Researcher: The site on this DUF3630 family protein from Vibrio is mostly helical, with nonpolar side chains lying among glutamates. How does a nanobody cover such a surface without burying charges that have no partner?

The target sequence is MTSPCIVTMDLHRYLAEQERLDSVLDALDSITKEVTEDLLHYNEVRIGSQRWAFDDVLSVAFETEEFCDICKALAQSTTEPERFLAQRTRYQYMIEAAAEALASTLAERIFHLRKHGGYYHD

The starting nanobody is QLQLVESGGGLVQAGGSLRLSCTASGSSGAGGWFRQGPGKEREFVASIVTYRGRTYYADSVKGRFTISRDNAKNTLYLQMNSLKSEDTAVYYCAALTMHSDLRLTYHWGKGTRVTVSS

Modeller: We can follow that one mutation at a time, comparing each variant with the running best. All structures and binding effects here are predicted by computation, not measured in a laboratory. Residues are numbered sequentially along each chain, without an antibody scheme.

Researcher: What does Thr50Val do, in the binder's second binding loop, CDR2?

Modeller: Predicted affinity rises sharply, and this becomes the running best. Both residues hydrogen-bond to target Glu100 through the backbone, so the hydroxyl is dispensable there. Binder Ala30 now meets target Tyr93, and binder Arg52 gains packing and a salt bridge with target Glu96, while binder Leu96 loses its packing against target Ala97. The benefit may come from the loops settling differently.

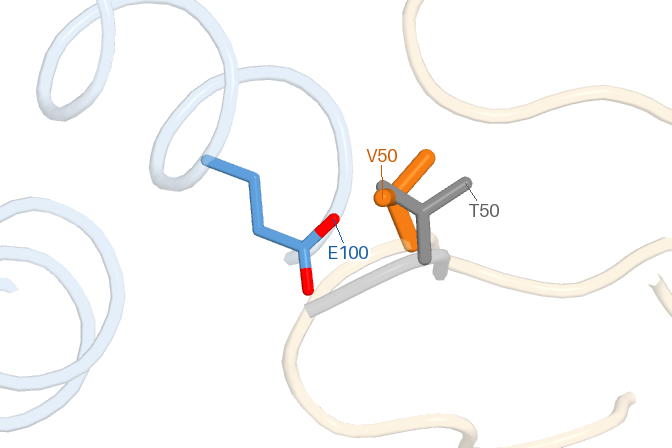
Thr50Val beside target Glu100, with the old side chain gray, the new one orange and the target blue. Here and below, any dashes link polar atoms that lie close in one sampled model; the text goes by what most predictions agree on, which may be fewer bonds.

Researcher: And Gly31Asn, in CDR1?

Modeller: The calculation strongly disfavors it, so glycine stays. Gly31 only grazes target Tyr93, and the asparagine variant cannot be placed reliably on the target. There may be no room for a side chain, or the loop may need glycine's backbone freedom.

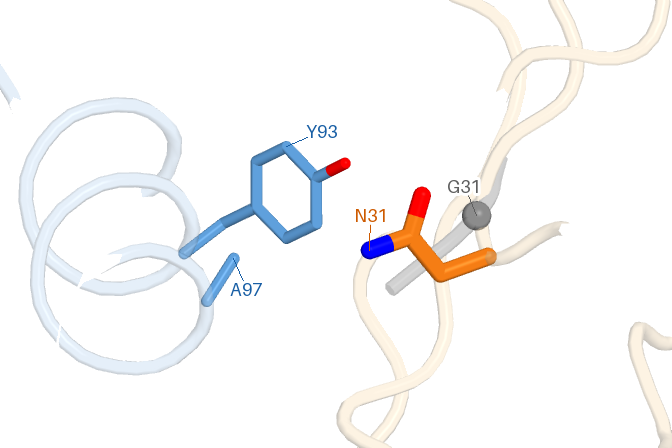
Gly31Asn with target Tyr93 and Ala97.

Researcher: What about Gly29Leu, in the same loop?

Modeller: It is predicted to improve binding and is carried forward. Glycine has no persistent contact here, whereas leucine rests against target Ala101. Binder Gly31 also gains a backbone hydrogen bond to target Tyr93, and the binder's Leu102 meets the target's Leu102. Alanine leaves room on a helix surface, and leucine plausibly helps by covering that nonpolar spot.

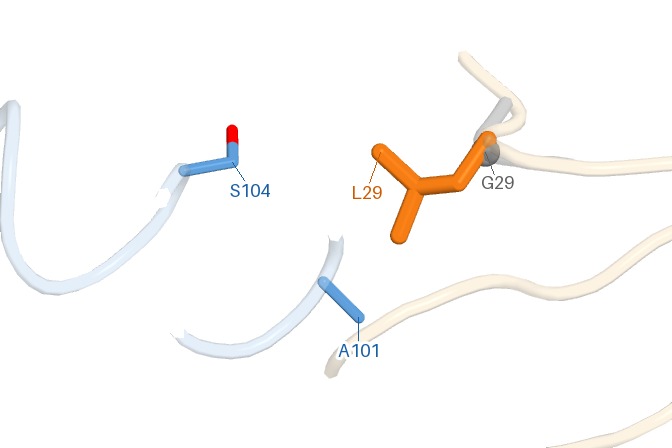
Gly29Leu with target Ala101 and Ser104.

Researcher: How does Val49Thr fare, at the start of CDR2?

Modeller: The predicted effect is negative, and valine is kept. Valine lies against target Tyr93, Glu96, Ala97 and Glu100. Threonine retains Tyr93 and Glu96, hydrogen-bonding to the latter. Elsewhere, binder Leu29 reaches target Ser104 and binder Arg103 pairs with target Glu63, but the two chains' Leu102 residues separate. The new polar contacts apparently fail to repay the lost packing.

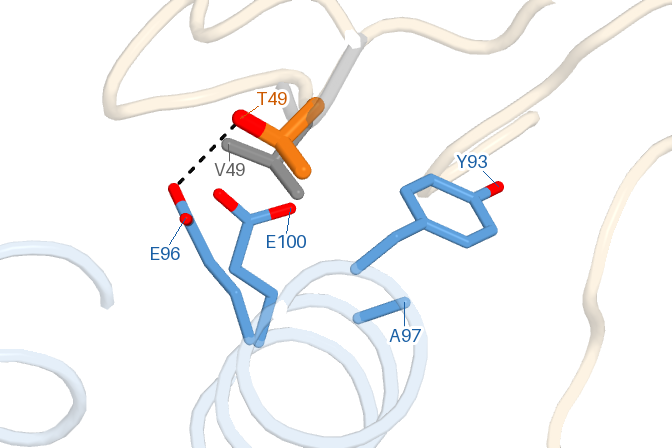
Val49Thr with target Tyr93, Glu96, Ala97 and Glu100.

Researcher: What happens next door with Val50Lys?

Modeller: Lysine is predicted to stabilize the complex, and it joins Leu29 in the running best. The backbone bond to target Glu100 persists. Binder Tyr51 gains contact with target Ser104 and binder Tyr106 hydrogen-bonds to target Tyr93, while binder Arg52 leaves target Leu40. A positive charge may suit this acidic neighborhood, although the lysine shows no salt bridge of its own.

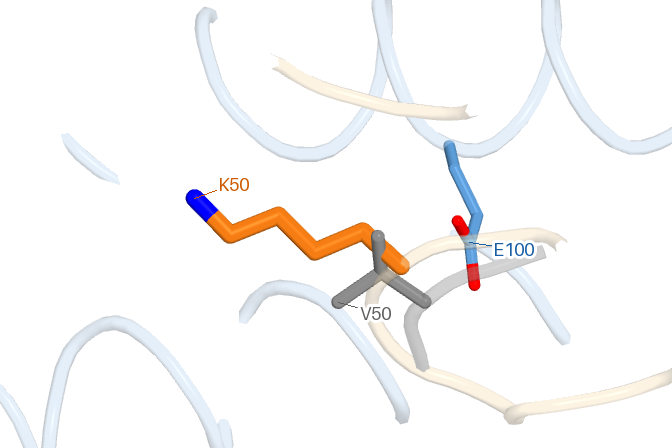
Val50Lys with target Glu100.

Researcher: In CDR3, what comes of Met98Asn?

Modeller: Predicted affinity falls, so methionine remains. It nestles against target Val60 and Ala101, whereas asparagine merely brushes target Thr105. Binder Leu102 takes up Val60 and Ala101, but contacts elsewhere disappear, including binder Ala30 with target Ala97 and binder Phe34 with target Glu66. A short polar amide seems a poor match for this nonpolar patch.

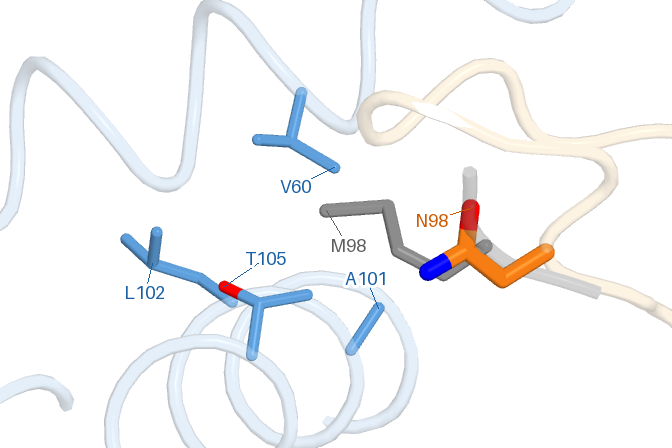
Met98Asn with target Val60, Ala101, Leu102 and Thr105.

Researcher: And Arg52His, back in CDR2?

Modeller: Predicted binding is essentially unchanged, and the running best keeps arginine. Arg52 forms salt bridges with target Glu37 and Glu96, lies against Thr36 and Glu96, and makes a backbone hydrogen bond to Glu100. Histidine instead sits against target Lys33, Thr36 and Glu37, hydrogen-bonding to Glu37. One set of contacts appears to compensate for the other.

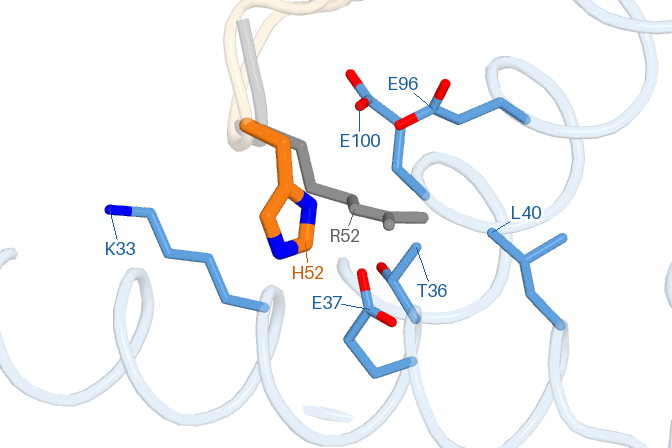
Arg52His with target Lys33, Thr36, Glu37, Leu40, Glu96 and Glu100.

Researcher: What does Arg52Ile give?

Modeller: It is predicted to impair binding and is set aside. Isoleucine touches target Lys33, Thr36 and Glu37 and keeps the backbone bond to Glu100, but has no salt bridges. Binder Tyr51 also parts from target Lys33, and binder Tyr106 loses its bond to target Tyr93. Since histidine gives up the salt bridges without penalty, their loss alone is an unlikely explanation.

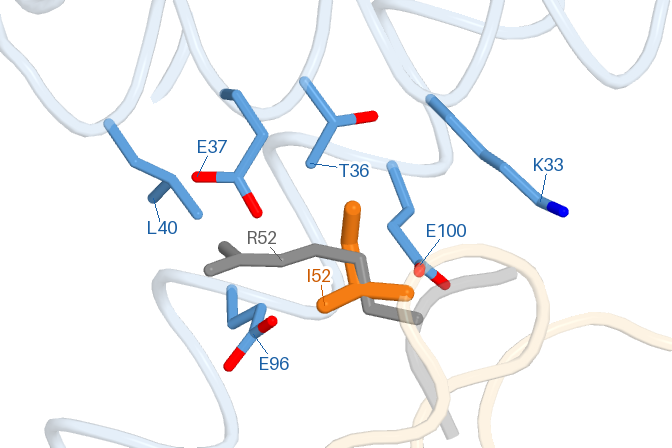
Arg52Ile with target Lys33, Thr36, Glu37, Leu40, Glu96 and Glu100.

Researcher: How about Leu104Ile, in CDR3?

Modeller: This mutation is disfavored by the calculation, so leucine stays. Leucine fits against target Val60, Thr64 and Ala98, and isoleucine misses Ala98. Nearby, binder Tyr106 loses both its bond to target Tyr93 and its contact with Met94. The two side chains are isomers, which suggests that shape matters here: branching closer to the backbone may leave the space less well filled.

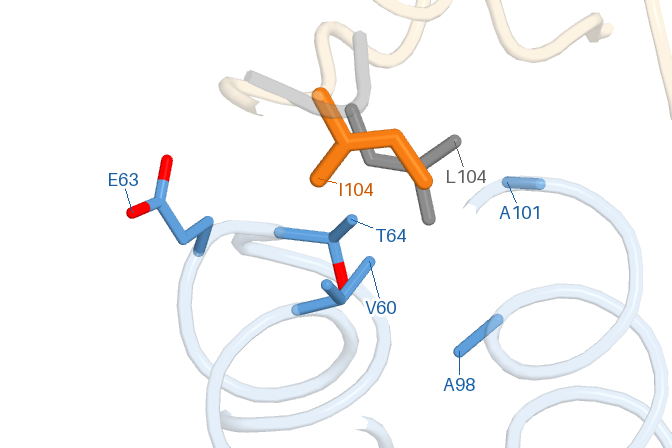
Leu104Ile with target Val60, Glu63, Thr64, Ala98 and Ala101.

Researcher: And Ser100Asn, in the same loop?

Modeller: The predicted effect is neutral, and serine is retained. It only skims target Arg109, and asparagine finds no lasting partner, so this position probably contributes little. The bond from binder Tyr106 to target Tyr93 disappears here too, without evident cost.

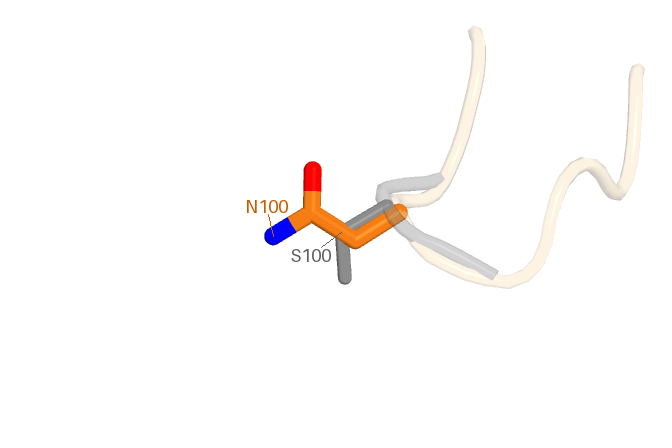
Ser100Asn, with no target residue near enough to be drawn.

Researcher: What does Tyr106Lys do, near the end of CDR3?

Modeller: Predicted affinity holds about level, and tyrosine stays. Its ring contacts target Thr64, Glu66 and Met94, and it hydrogen-bonds to Tyr93. Lysine replaces all that with a salt bridge to Glu66, which loses contact with binder Phe34. The charge pair may roughly offset the lost aromatic packing.

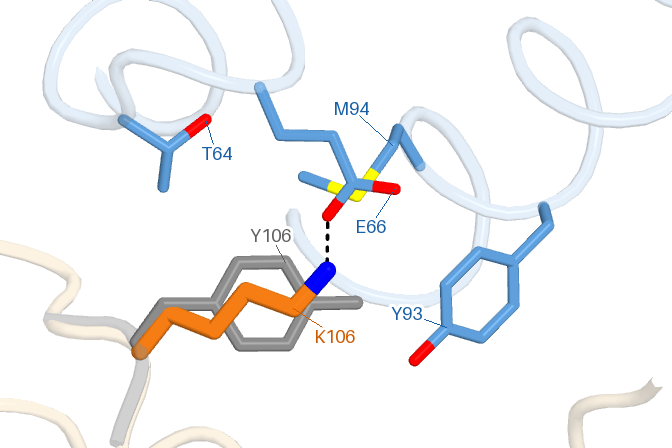
Tyr106Lys with target Thr64, Glu66, Tyr93 and Met94.

Researcher: How does the trial of Met98Leu turn out?

Modeller: Leucine is predicted to destabilize the complex and is not kept. It holds on to target Ala101 but exchanges Val60 for Thr105. Binder Tyr51 loses target Lys33, and binder Tyr106 its bond to target Tyr93. Asparagine also misses Val60, so methionine's long, flexible reach may matter beyond its nonpolar character.

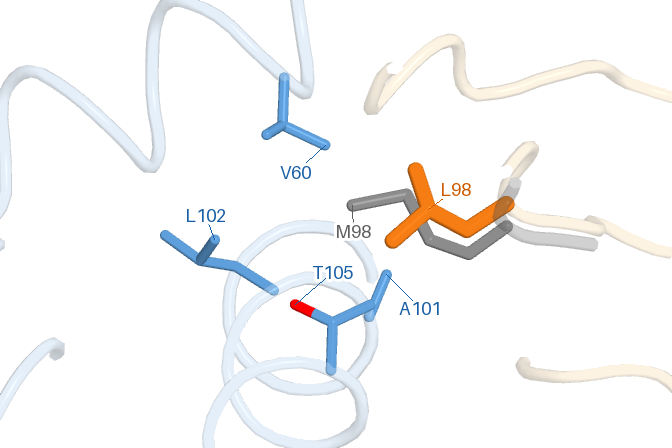
Met98Leu with target Val60, Ala101, Leu102 and Thr105.

Researcher: What about Leu104Asp?

Modeller: Predicted affinity falls steeply, leaving the running best as it is. No dependable bound arrangement emerges, so the new contacts are unknown. Aspartate would presumably give up leucine's packing against target Val60, Thr64 and Ala98 while burying a negative charge near target Glu63.

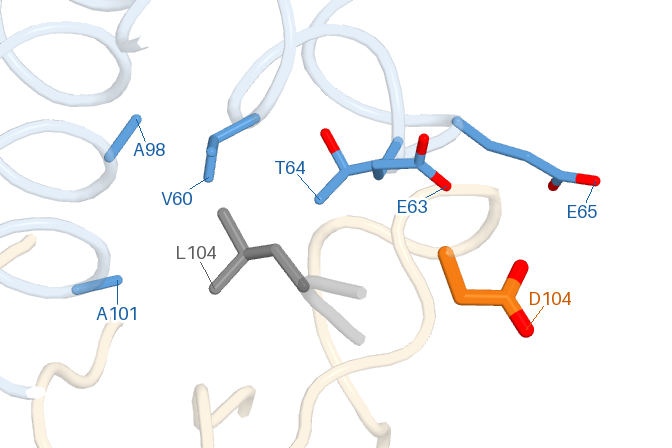
Leu104Asp laid onto the earlier design's pose, with target Val60, Glu63, Thr64, Glu65, Ala98 and Ala101.

Researcher: And Leu96Val, early in CDR3?

Modeller: The predicted effect is strongly negative, and leucine remains. Leu96 makes only glancing contact with target Thr64, Tyr93 and Ala97, and the valine variant has no trustworthy placement. Such light contacts do not explain so large a drop. Leucine may instead support the loop's own shape.

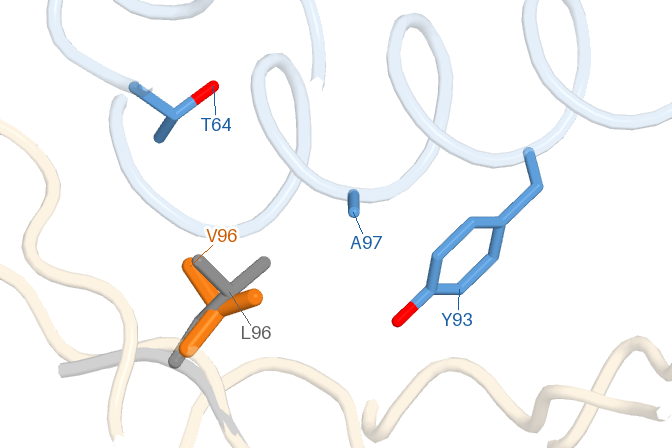
Leu96Val laid onto the earlier design's pose, with target Thr64, Tyr93 and Ala97.

Researcher: Returning to CDR2, what does Arg52Gln do?

Modeller: The calculation has no clear preference, so arginine stays. In place of the salt bridges and backbone bond, glutamine makes faint contact with target Lys33, Glu37 and Glu96, and binder Val49 slips off target Glu100. This again suggests that arginine's contacts bring little net benefit, perhaps because water competes well for these charges.

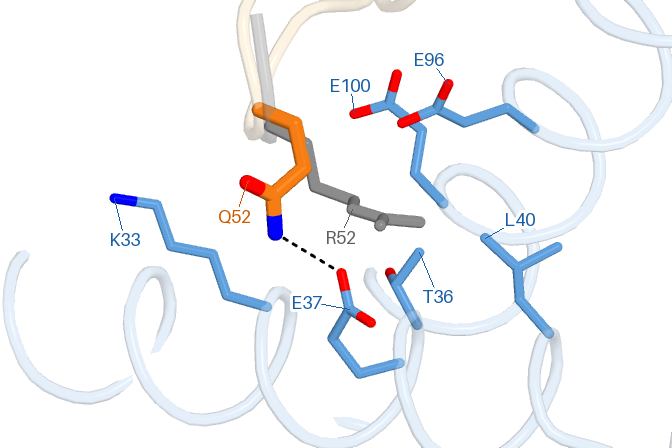
Arg52Gln with target Lys33, Thr36, Glu37, Leu40, Glu96 and Glu100.

Researcher: And Arg52Leu?

Modeller: Predicted binding is about the same, and arginine is again retained. Leucine trades the salt bridges and backbone bond for packing against target Lys33, Thr36 and Glu37. Binder Tyr51 and Tyr106 lose the same contacts as with isoleucine, so contacts do not explain why only isoleucine fares worse. Its branch next to the backbone may suit this loop less well.

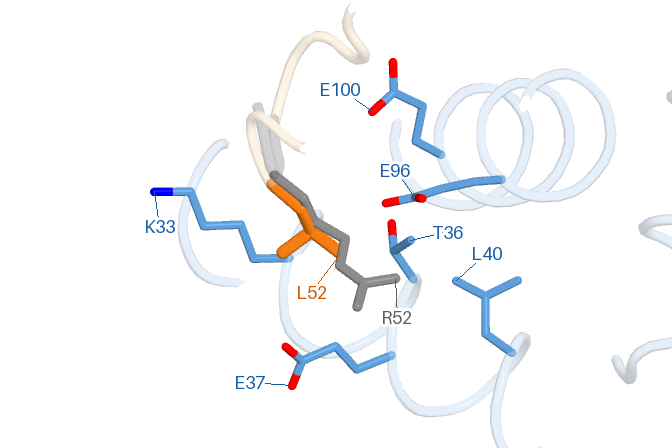
Arg52Leu with target Lys33, Thr36, Glu37, Leu40, Glu96 and Glu100.

Researcher: Which design comes out best overall?

Modeller: The one carrying Gly29Leu and Thr50Lys, the latter reached by way of valine. Its predicted binding is far better than that of the start, and its interface is modelled with confidence.

Its sequence is QLQLVESGGGLVQAGGSLRLSCTASGSSLAGGWFRQGPGKEREFVASIVKYRGRTYYADSVKGRFTISRDNAKNTLYLQMNSLKSEDTAVYYCAALTMHSDLRLTYHWGKGTRVTVSS

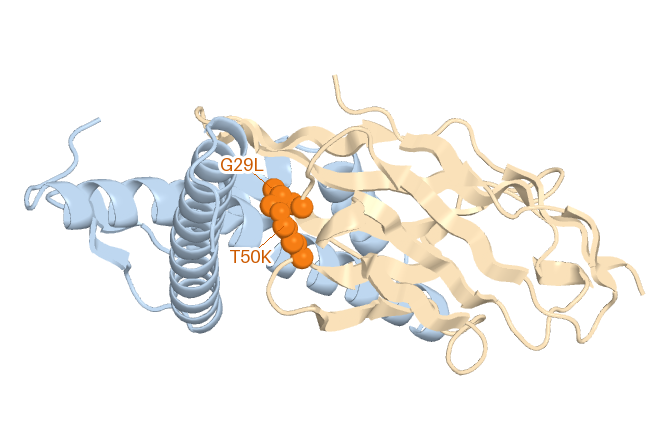
The whole final complex, with the target pale blue, the binder pale orange and the side chains from Gly29Leu and Thr50Lys as orange spheres.

Researcher: So what does this target want from a binder?

Modeller: The predictions favor well-fitted nonpolar side chains along the target helix running from Tyr93 to Ala101 and on neighboring Val60. In the binder, that means leucine at 29, valine at 49, methionine at 98 and leucine at 104. They also favor lysine at binder position 50, in a loop whose backbone hydrogen-bonds to target Glu100, and keeping binder Gly31 and Leu96, possibly for loop shape.

There is more latitude at binder position 52, where arginine, histidine, glutamine and leucine do comparably, at 106, which takes tyrosine or lysine, and at 100, which takes serine or asparagine. The predictions argue against the polar replacements tried at 31, 49 and 98, and strongly against a negative charge at 104. They also caution against assuming that a nonpolar side chain will fit whatever its shape: isoleucine at 52 or 104, leucine at 98 and especially valine at 96 all lower predicted affinity.